# Nanobody substitutions against a Burkholderia pseudomallei fimbrial protein

Target, a fimbrial protein from Burkholderia pseudomallei: GATAFDISVSCDEYAGNVVTSFEHGPTANENGNLDVEDPNDGQSATGVQIQLVNGDVSPIKVGDLSTMKTVPVEASTPTPIPFFARYYATGKSGAGKVRTHVTFVIQML

Starting nanobody (VHH): DVQLQASGGGSVQAGGSLRLSCVASQNLSSINTVGWYRQVPGSQRERVALIFEEDIDYAGSVEGRFTISRDNAKNSIYLQMNNLKPEDSAVYYCRAFLDTQYWGQGTQVTVSS

Predicted structure:
Amino acid sequence: GATAFDISVSCDEYAGNVVTSFEHGPTANENGNLDVEDPNDGQSATGVQIQLVNGDVSPIKVGDLSTMKTVPVEASTPTPIPFFARYYATGKSGAGKVRTHVTFVIQML
Amino acid sequence: DVQLQASGGGSVQAGGSLRLSCVASQNLSSINTVGWYRQVPGSQRERVALIFEEDIDYAGSVEGRFTISRDNAKNSIYLQMNNLKPEDSAVYYCRAFLDTQYWGQGTQVTVSS
């Protein structure tokens, strides 16, 4: 299955559209997915990557703004923006811990 | 543009059940993601349950007690809430994701100990 998470945006005086972008950092890979950290620690999952997905279930390519969605926000109103994280198999998977990181930026349009 | 109308809230004793309904102004069958959020005064709205395509996600605090469903023929989203606890007291909002996001007005759930 997939895991939902929210990034909540609250703007004091701004009302309009925002876009979330995930930056291409150390865990980002050529598939546009995220790698599992510490792959050789004997406890981490193998043969999988983490794919991020927008709230409307469209796939995200990390570092590619064209795959992100705009979301309307109202002034002084916290707005949760949902995303999903799901496993992306790259081969024979091995059970283990999954930890990864990505930086995001919110841009007011 | 989608309008969402939530109903079914009310007061109930701990251990009781409630069923929330949310009726959409247009056809839900083309909407991949629908769900419920809740808010306690002074806190952010938190995700309770989402349907996204064939998958369902529940907040850990409600898993096993709440069930989300949708009926596309009736343009409706439901939240069955069983074994209610005082910490479930909140305003519950339905939500839909299409070209953008849409919210219902909210319906109050109050659970007394």
């Amino acid at each position: 299955g997939a895991t939902a998470f929210d990034i909540s945006v609250s703007c004091d005086e701004y009302a309009g559209n925002v876009v979330t972008s995930f930056e291409h950092g150390p865990t980002a890979n050529e598939n546009g997915n995220l790698d599992v950290e510490d792959p050789n620690d004997g406890q981490s999952a193998t043969g999988v990557q983490i794919q991020l997905v927008n709230g409307d279930v469209s796939p995200i390519k990390v570092g590619d703004l064209s795959t992100m969605k705009t979301v309307p926000v109202e002034a002084s109103t916290p707005t949760p923006i949902p995303f999903f994280a799901r496993y992306y198999a790259t081969g024979k998977s091995g059970a283990g811990k999954v930890r990864t990181h990505v930086t995001f930026v919110i841009q007011m349009l | 543009d989608v309008q969402l109308q939530a109903s079914g809230g009310g007061s109930v004793q701990a251990g009781g059940s409630l069923r929330l309904s949310c009726v959409a102004s247009q056809n839900l069958s083309s909407i991949n993601t629908v769900g419920w959020y809740r808010q306690v005064p002074g806190s952010q709205r938190e995700r309770v349950a989402l349907i996204f395509e064939e998958d369902i996600d529940y907040a850990g605090s409600v898993e096993g007690r709440f069930t989300i469903s949708r009926d596309n023929a009736k343009n409706s989203i439901y939240l069955q809430m069983n074994n209610l606890k005082p910490e479930d007291s909140a305003v519950y909002y339905c939500r839909a994701f299409l070209d953008t996001q849409y919210w219902g007005q909210g319906t109050q759930v109050t659970v007394s100990s």

The site lies mostly on strands. The binder's CDR2 covers target Ala2, Ala4, Val57 and Phe84, while CDR1 hydrogen-bonds to the loop backbone at target Gly55 and Asp56. CDR3 meets target Gly55, Val71, Pro72, Pro80 and Pro82, and the framework reaches target Ala4, Asp6, Pro78 and Pro80.

Numbering is sequential along each chain and follows no antibody scheme. All structures and outcomes here are computed, with no assay behind them.

## F52L

Replacing Phe52 in CDR2 with leucine reduces predicted binding. The phenyl ring rests against target Ala2 and Phe84, and the mutant cannot be placed reliably. Leucine keeps the hydrophobicity, so the ring's size or flat shape may be what matters.

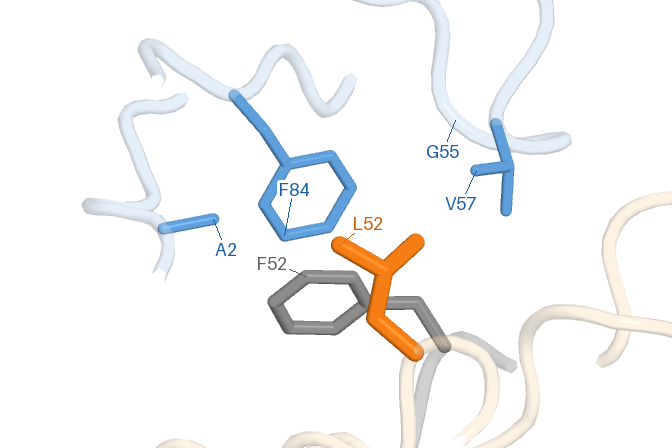
F52L is shown with the old side chain in gray, the new in orange, and target Ala2, Gly55, Val57 and Phe84 in blue. Throughout, dashed lines are the polar contacts of just the one model drawn; the description keeps to bonds found in a majority of the models.

## F97D

With aspartate for Phe97 in CDR3, the nanobody is a poorer predicted binder. Phe97 covers target Gly55 and Pro82, and no dependable complex emerges for the mutant. A carboxylate would probably shed water here without finding a compensating partner.

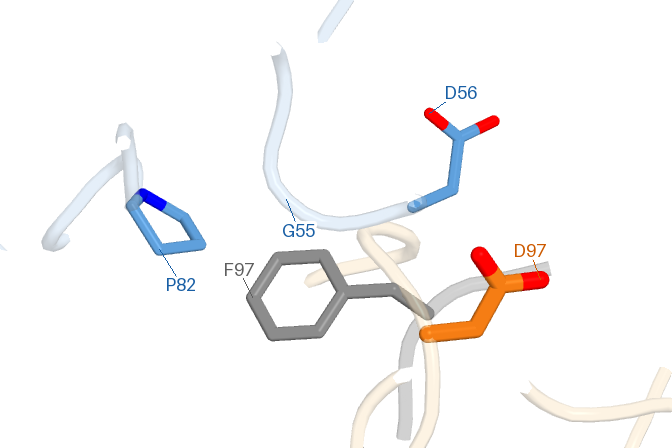
F97D appears beside target Gly55, Asp56 and Pro82.

## D57W

The CDR2 substitution D57W is predicted to be strongly deleterious. Binder Asp57 lies against target Ala4, where an indole may be too bulky. The mutant's placement is too uncertain to confirm a clash.

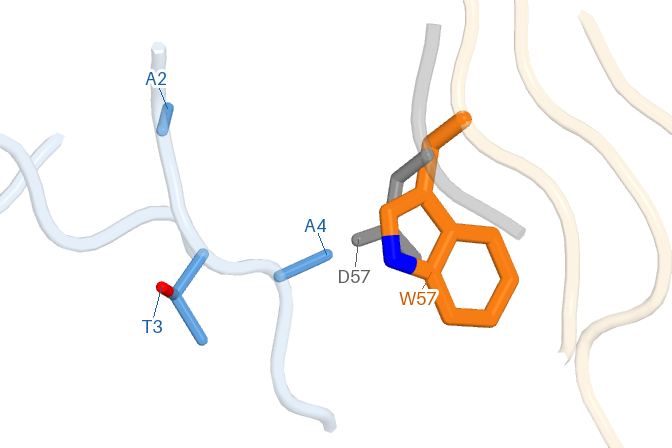
D57W is drawn with target Ala2, Thr3 and Ala4.

## T100S

Trimming Thr100 in CDR3 to serine leaves predicted binding essentially unchanged. Threonine touches target Pro72, whereas serine has no consistent partner, and binder Gln101 also loses its hydrogen bond to that proline's backbone. Both contacts seem to contribute little.

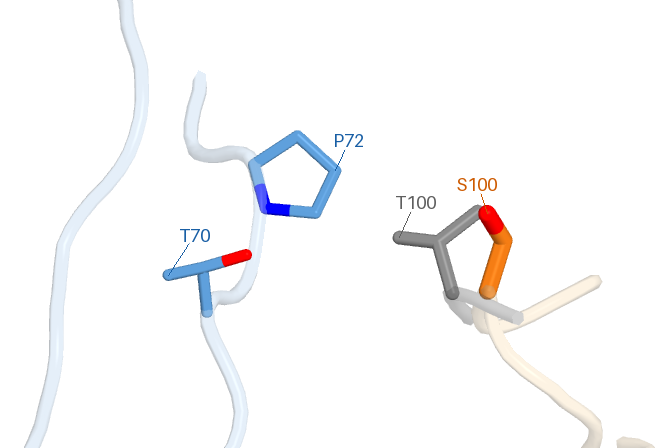
T100S is shown near target Thr70 and Pro72.

## N32S and F52D

This mutant pairs N32S in CDR1 with F52D in CDR2, and the modelled interface deteriorates sharply. Binder Asn32 originally bonds to the backbone of target Asp56, and Phe52 contacts target Ala2 and Phe84. No reliable arrangement is found afterwards. Putting a charge on that nonpolar patch is a plausible cause, but the two effects cannot be separated.

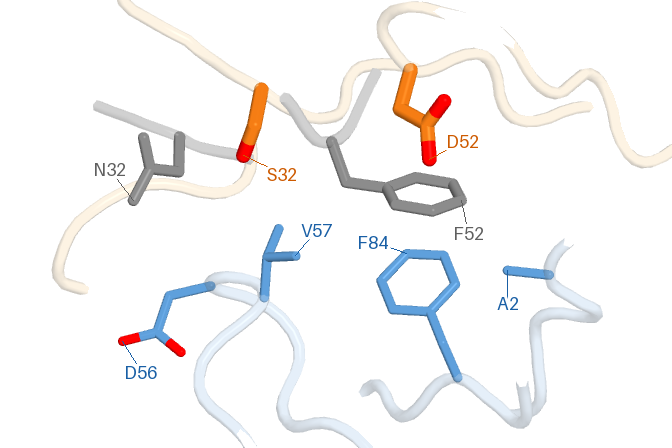
N32S and F52D appear with target Ala2, Asp56, Val57 and Phe84.

## Q101Y

Tyrosine in place of Gln101 in CDR3 gives a better predicted binder. Glutamine contacts target Val71 and bonds to the backbone of target Pro72. Tyrosine keeps Val71, adds packing against target Lys69 and Pro82, and bonds instead to the backbone of target Gly55. A ring with a polar tip appears well suited to nonpolar surface bordered by exposed backbone. This mutant becomes the incumbent, the design on which further substitutions are made.

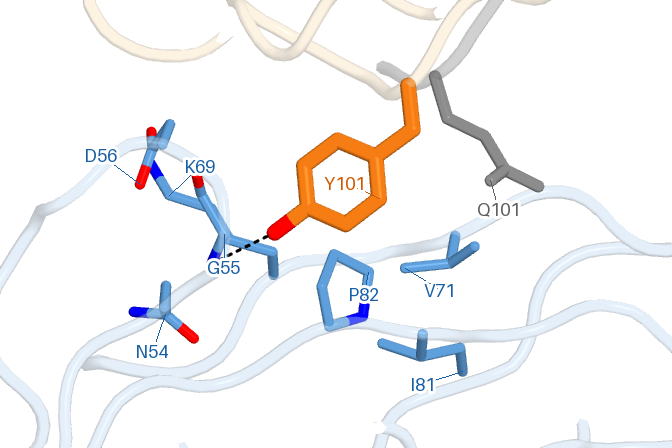
Q101Y is shown among target Gly55, Lys69, Val71, Pro82 and their neighbours.

## L98E

Changing Leu98 in CDR3 to glutamate is predicted to be neutral. Either residue only grazes target Asp56, which suggests a peripheral position. Binder Asp99 now comes close to the like charge of target Asp56, with no evident net cost. The incumbent keeps Leu98.

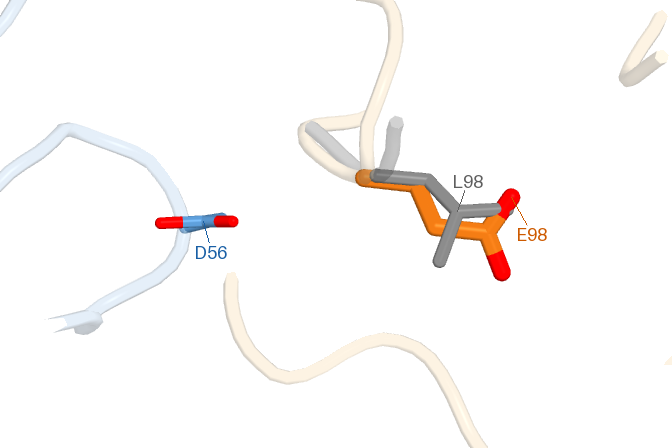
L98E is drawn next to target Asp56.

## F97L

When leucine replaces Phe97 in CDR3, the modelled interface improves. Both side chains contact target Gly55, Asp56 and Pro82, so the contacts alone do not explain the gain. Leucine may fit more comfortably alongside binder Tyr101, which shares part of this surface. The incumbent now carries F97L and Q101Y.

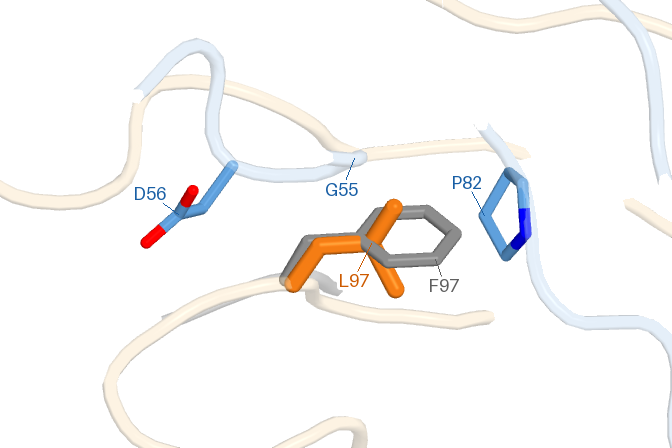
F97L appears against target Gly55, Asp56 and Pro82.

## F52I

Isoleucine at binder position 52 makes a poorer predicted binder than the incumbent. It retains the phenylalanine's contact with target Phe84 but loses target Ala2. Binder Tyr37 also loses its hydrogen bond to target Asp6, and binder Asp57 leaves target Ala4. As with leucine, a smaller aliphatic group seems unable to stand in for the ring.

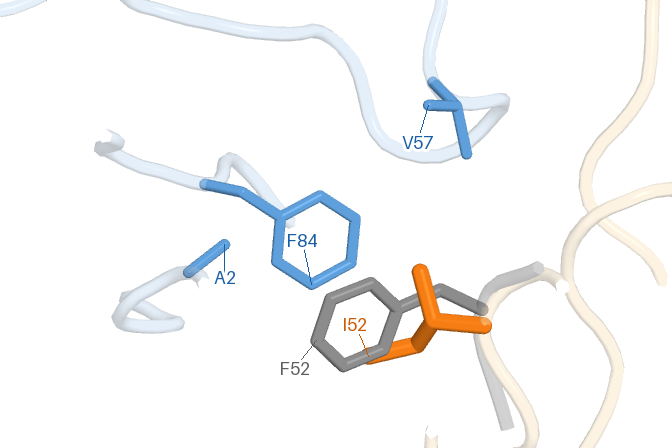
F52I is shown with target Ala2, Val57 and Phe84.

## R95M and Y101F

Together, the CDR3 substitutions R95M and Y101F greatly reduce predicted binding. Arg95 hydrogen-bonds to the backbone of target Pro80, while methionine makes no lasting contact. Phe101 lies against target Val71, Ile81 and Pro82, but lacks tyrosine's bond to target Gly55 and its contact with target Lys69. Binder Arg45 and Leu97 also lose packing on the target prolines. Removing the backbone hydrogen bonds is a likely cost, though neither substitution is isolated.

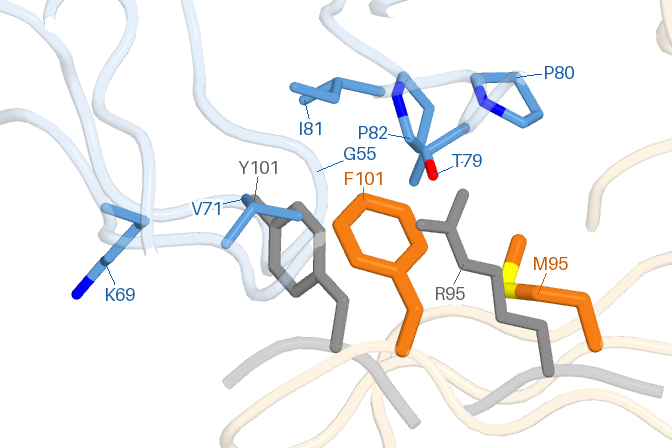
R95M and Y101F are drawn with target residues including Gly55, Val71, Pro80 and Pro82.

## T33V

Valine for Thr33 in CDR1 is predicted to be highly deleterious. Threonine hydrogen-bonds to the backbone of target Gly55, and the mutant has no well-defined docking. Valine is almost the same shape, with a methyl for the hydroxyl, which points to that bond as an anchor.

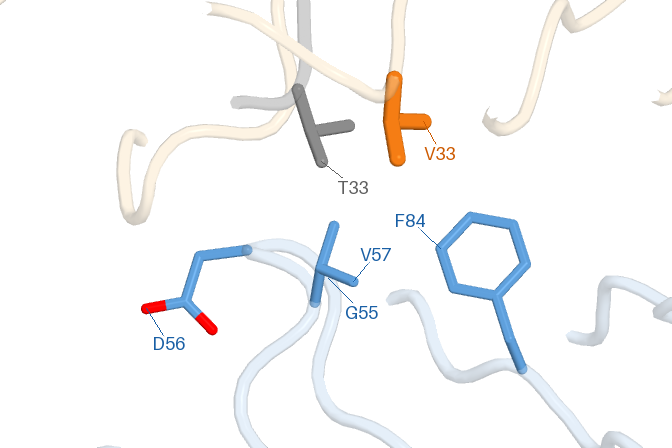
T33V appears near target Gly55, Asp56, Val57 and Phe84.

## L97D and Y101W

Combining L97D and Y101W in CDR3 yields a much poorer predicted binder. Leu97 and Tyr101 both cover target Gly55 and Pro82, and the mutant's position on the target is unresolved. The result agrees with F97D in disfavouring aspartate here, although tryptophan may add its own penalty.

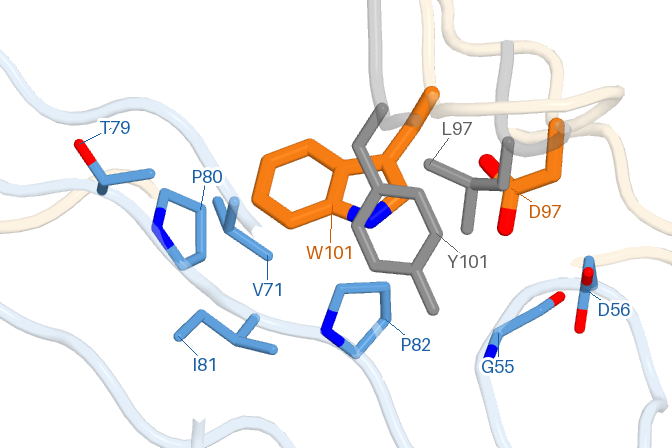
L97D and Y101W are shown with target residues including Gly55, Asp56, Val71 and Pro82.

## L97T

With threonine replacing binder Leu97, the modelled interface deteriorates markedly. Threonine still reaches target Gly55 and Pro82 but loses target Asp56, and the nanobody shifts. Binder Thr33 gives up its bond to target Gly55, and binder Tyr37 leaves target Asp6 and Pro80. New contacts from binder Thr33, Phe52 and Thr100 do not compensate. A larger nonpolar side chain at position 97 probably helps seat the whole interface.

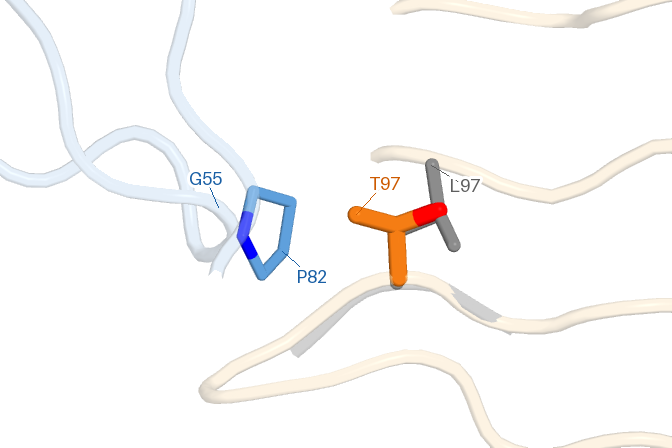
L97T is shown by target Gly55 and Pro82, with the old binder superimposed on the new pose.

## F52L and E53A

The adjacent CDR2 substitutions F52L and E53A reduce predicted binding severely. In the incumbent, Phe52 meets target Ala2 and Phe84, and Glu53 meets target Val57. The mutant yields no trustworthy complex. F52L is already unfavourable in the starting design, and shortening Glu53 may add to the loss, but E53A is not examined alone.

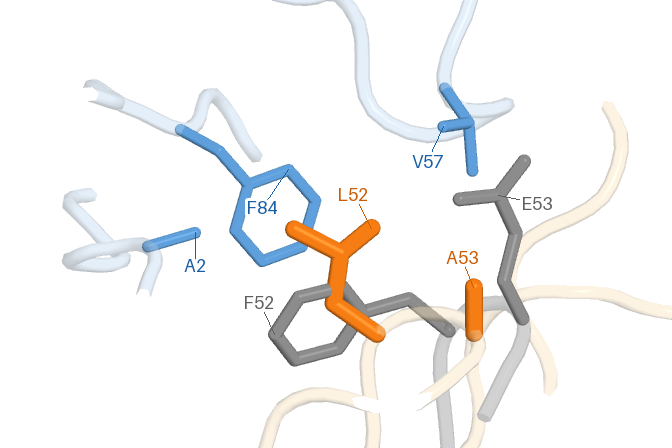
F52L and E53A appear with target Ala2, Val57 and Phe84.

## L50M and D57I

Introducing L50M and D57I in CDR2 is predicted to be beneficial. Where binder Asp57 contacts only target Ala4, isoleucine spans target Ala2, Ala4 and Phe84. Met50 merely brushes target Phe84, against which Leu50 had packed. Binder Thr33, Tyr37 and Phe52 gain packing with target Phe84, Asp6 and Val53 respectively, while binder Asn32 loses its backbone hydrogen bond to target Asp56.

Fuller coverage of the nonpolar patch is a reasonable explanation, but the credit belongs to the pair. Both join F97L and Q101Y in the incumbent.

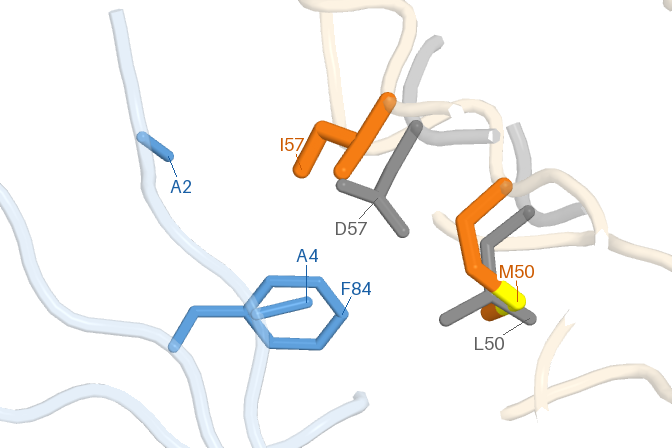
L50M and D57I are drawn beside target Ala2, Ala4 and Phe84.

## L98E and Y101W

The CDR3 mutant carrying L98E and Y101W is a far poorer predicted binder. Tryptophan keeps packing against target Gly55, Val71 and Pro82, but loses the Gly55 hydrogen bond and the contact with target Lys69. Position 98 also loses its faint touch on that lysine, and binder Arg45 leaves target Pro80. The earlier neutrality of L98E casts suspicion on tryptophan, although the background has since changed.

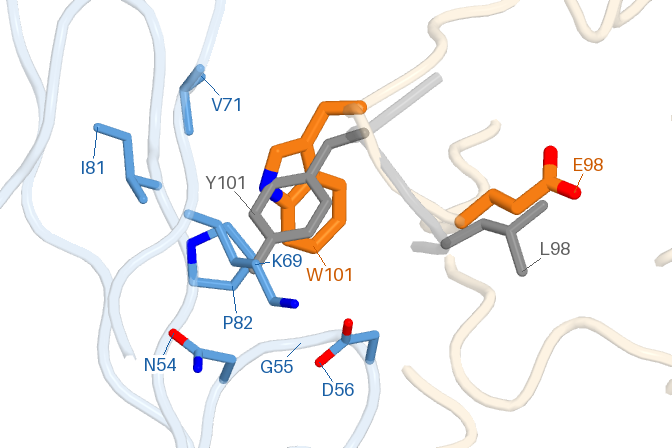
L98E and Y101W appear among target residues including Gly55, Asp56, Lys69 and Pro82.

## Y101W

On its own, Y101W reduces predicted binding. Of tyrosine's partners, the indole retains only target Pro82, and packing elsewhere is reshuffled. The larger ring apparently cannot reproduce tyrosine's fit and hydrogen bond. The loss is smaller than with L98E included, so that glutamate may not be neutral in every setting.

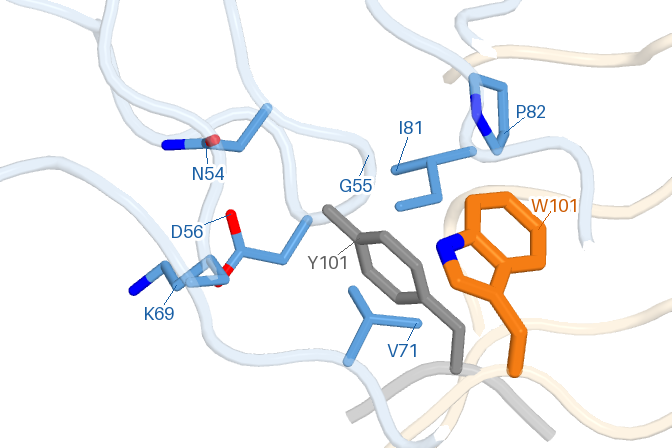
Y101W is shown with target Gly55, Lys69, Val71, Pro82 and nearby residues.

## F52V and Y101L

With F52V in CDR2 and Y101L in CDR3, the modelled interface deteriorates greatly. The incumbent's Phe52 contacts target Ala2, Val53, Val57 and Phe84, while its Tyr101 bridges target Gly55, Lys69, Val71 and Pro82. No convincing binding mode remains. Losing both rings probably removes too much packing, in shares that cannot be assigned.

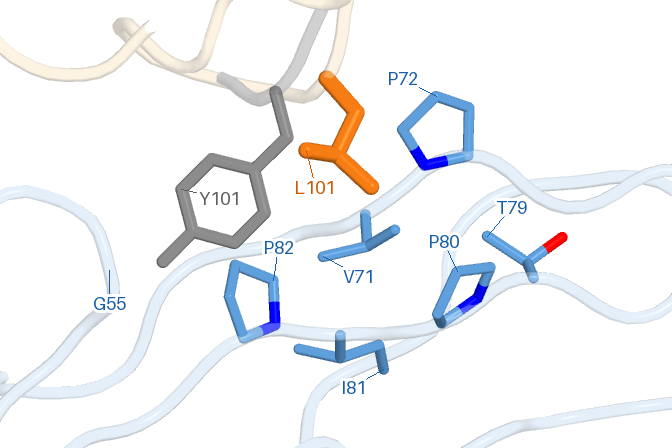
Y101L is drawn with target residues including Gly55, Val71, Pro72 and Pro82.

## D55F and T100S

Pairing D55F in CDR2 with T100S in CDR3 is predicted to be strongly deleterious. Binder Asp55 touches target Gly1 and bonds to the backbone of target Ala2, whereas Thr100 only skims target Thr70 and Pro72. The mutant's docking is uncertain. Since T100S alone is neutral in the starting design, exchanging a small hydrogen-bonding residue for a bulky ring is the likelier cause.

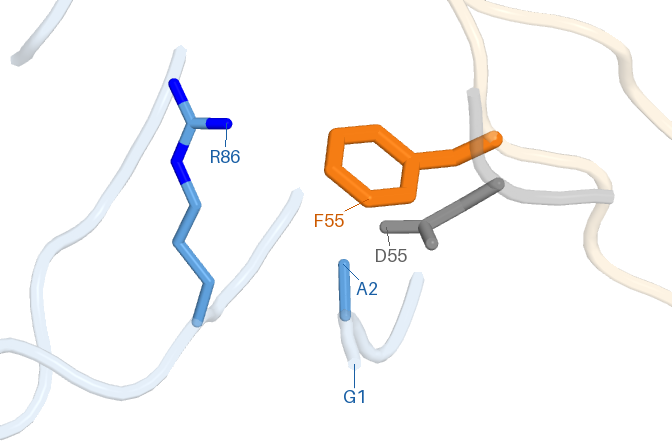
D55F appears near target Gly1, Ala2 and Arg86.

## The final design and what the target wants

The best design carries L50M, D57I, F97L and Q101Y. It is a far better predicted binder than the starting nanobody, and its interface is modelled with confidence.

Final sequence: DVQLQASGGGSVQAGGSLRLSCVASQNLSSINTVGWYRQVPGSQRERVAMIFEEDIIYAGSVEGRFTISRDNAKNSIYLQMNNLKPEDSAVYYCRALLDTYYWGQGTQVTVSS

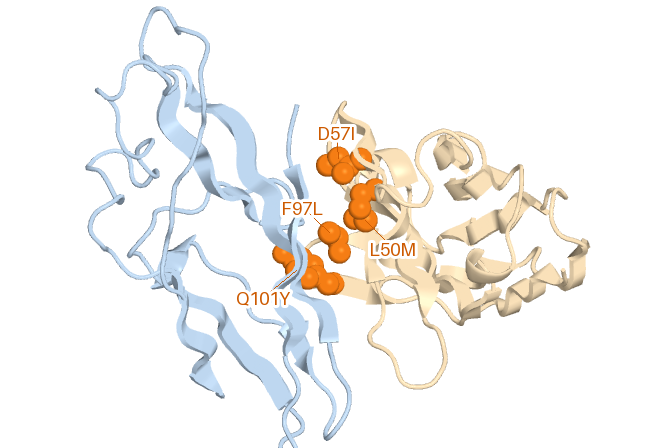
The final complex shows the target in pale blue and the binder in pale orange, with side chains that differ from the start as orange spheres.

The predictions favor well-fitted nonpolar side chains over two target patches. Around target Ala2, Ala4 and Phe84, they favor an aromatic Phe52 on the binder, along with the Met50 and Ile57 pair. Around target Gly55, Val71 and Pro82, they favor binder Leu97 and Tyr101, whose ring packs while its hydroxyl can hydrogen-bond.

They also favor keeping polar groups that meet the target backbone. The clearest case is binder Thr33 at target Gly55, while the evidence for binder Asp55 and Arg95 comes from double mutants. Framework Tyr37 and Arg47 engage target Asp6, binder Trp103 covers target Pro80, and binder Glu53 forms a salt bridge with target Arg86, but none is probed individually.

The changes to avoid are smaller aliphatic residues at binder position 52, aspartate or threonine at 97, tryptophan at 57 or 101, and loss of the hydroxyl at 33. Positions 98 and 100 tolerate the single substitutions tried, with no predicted gain.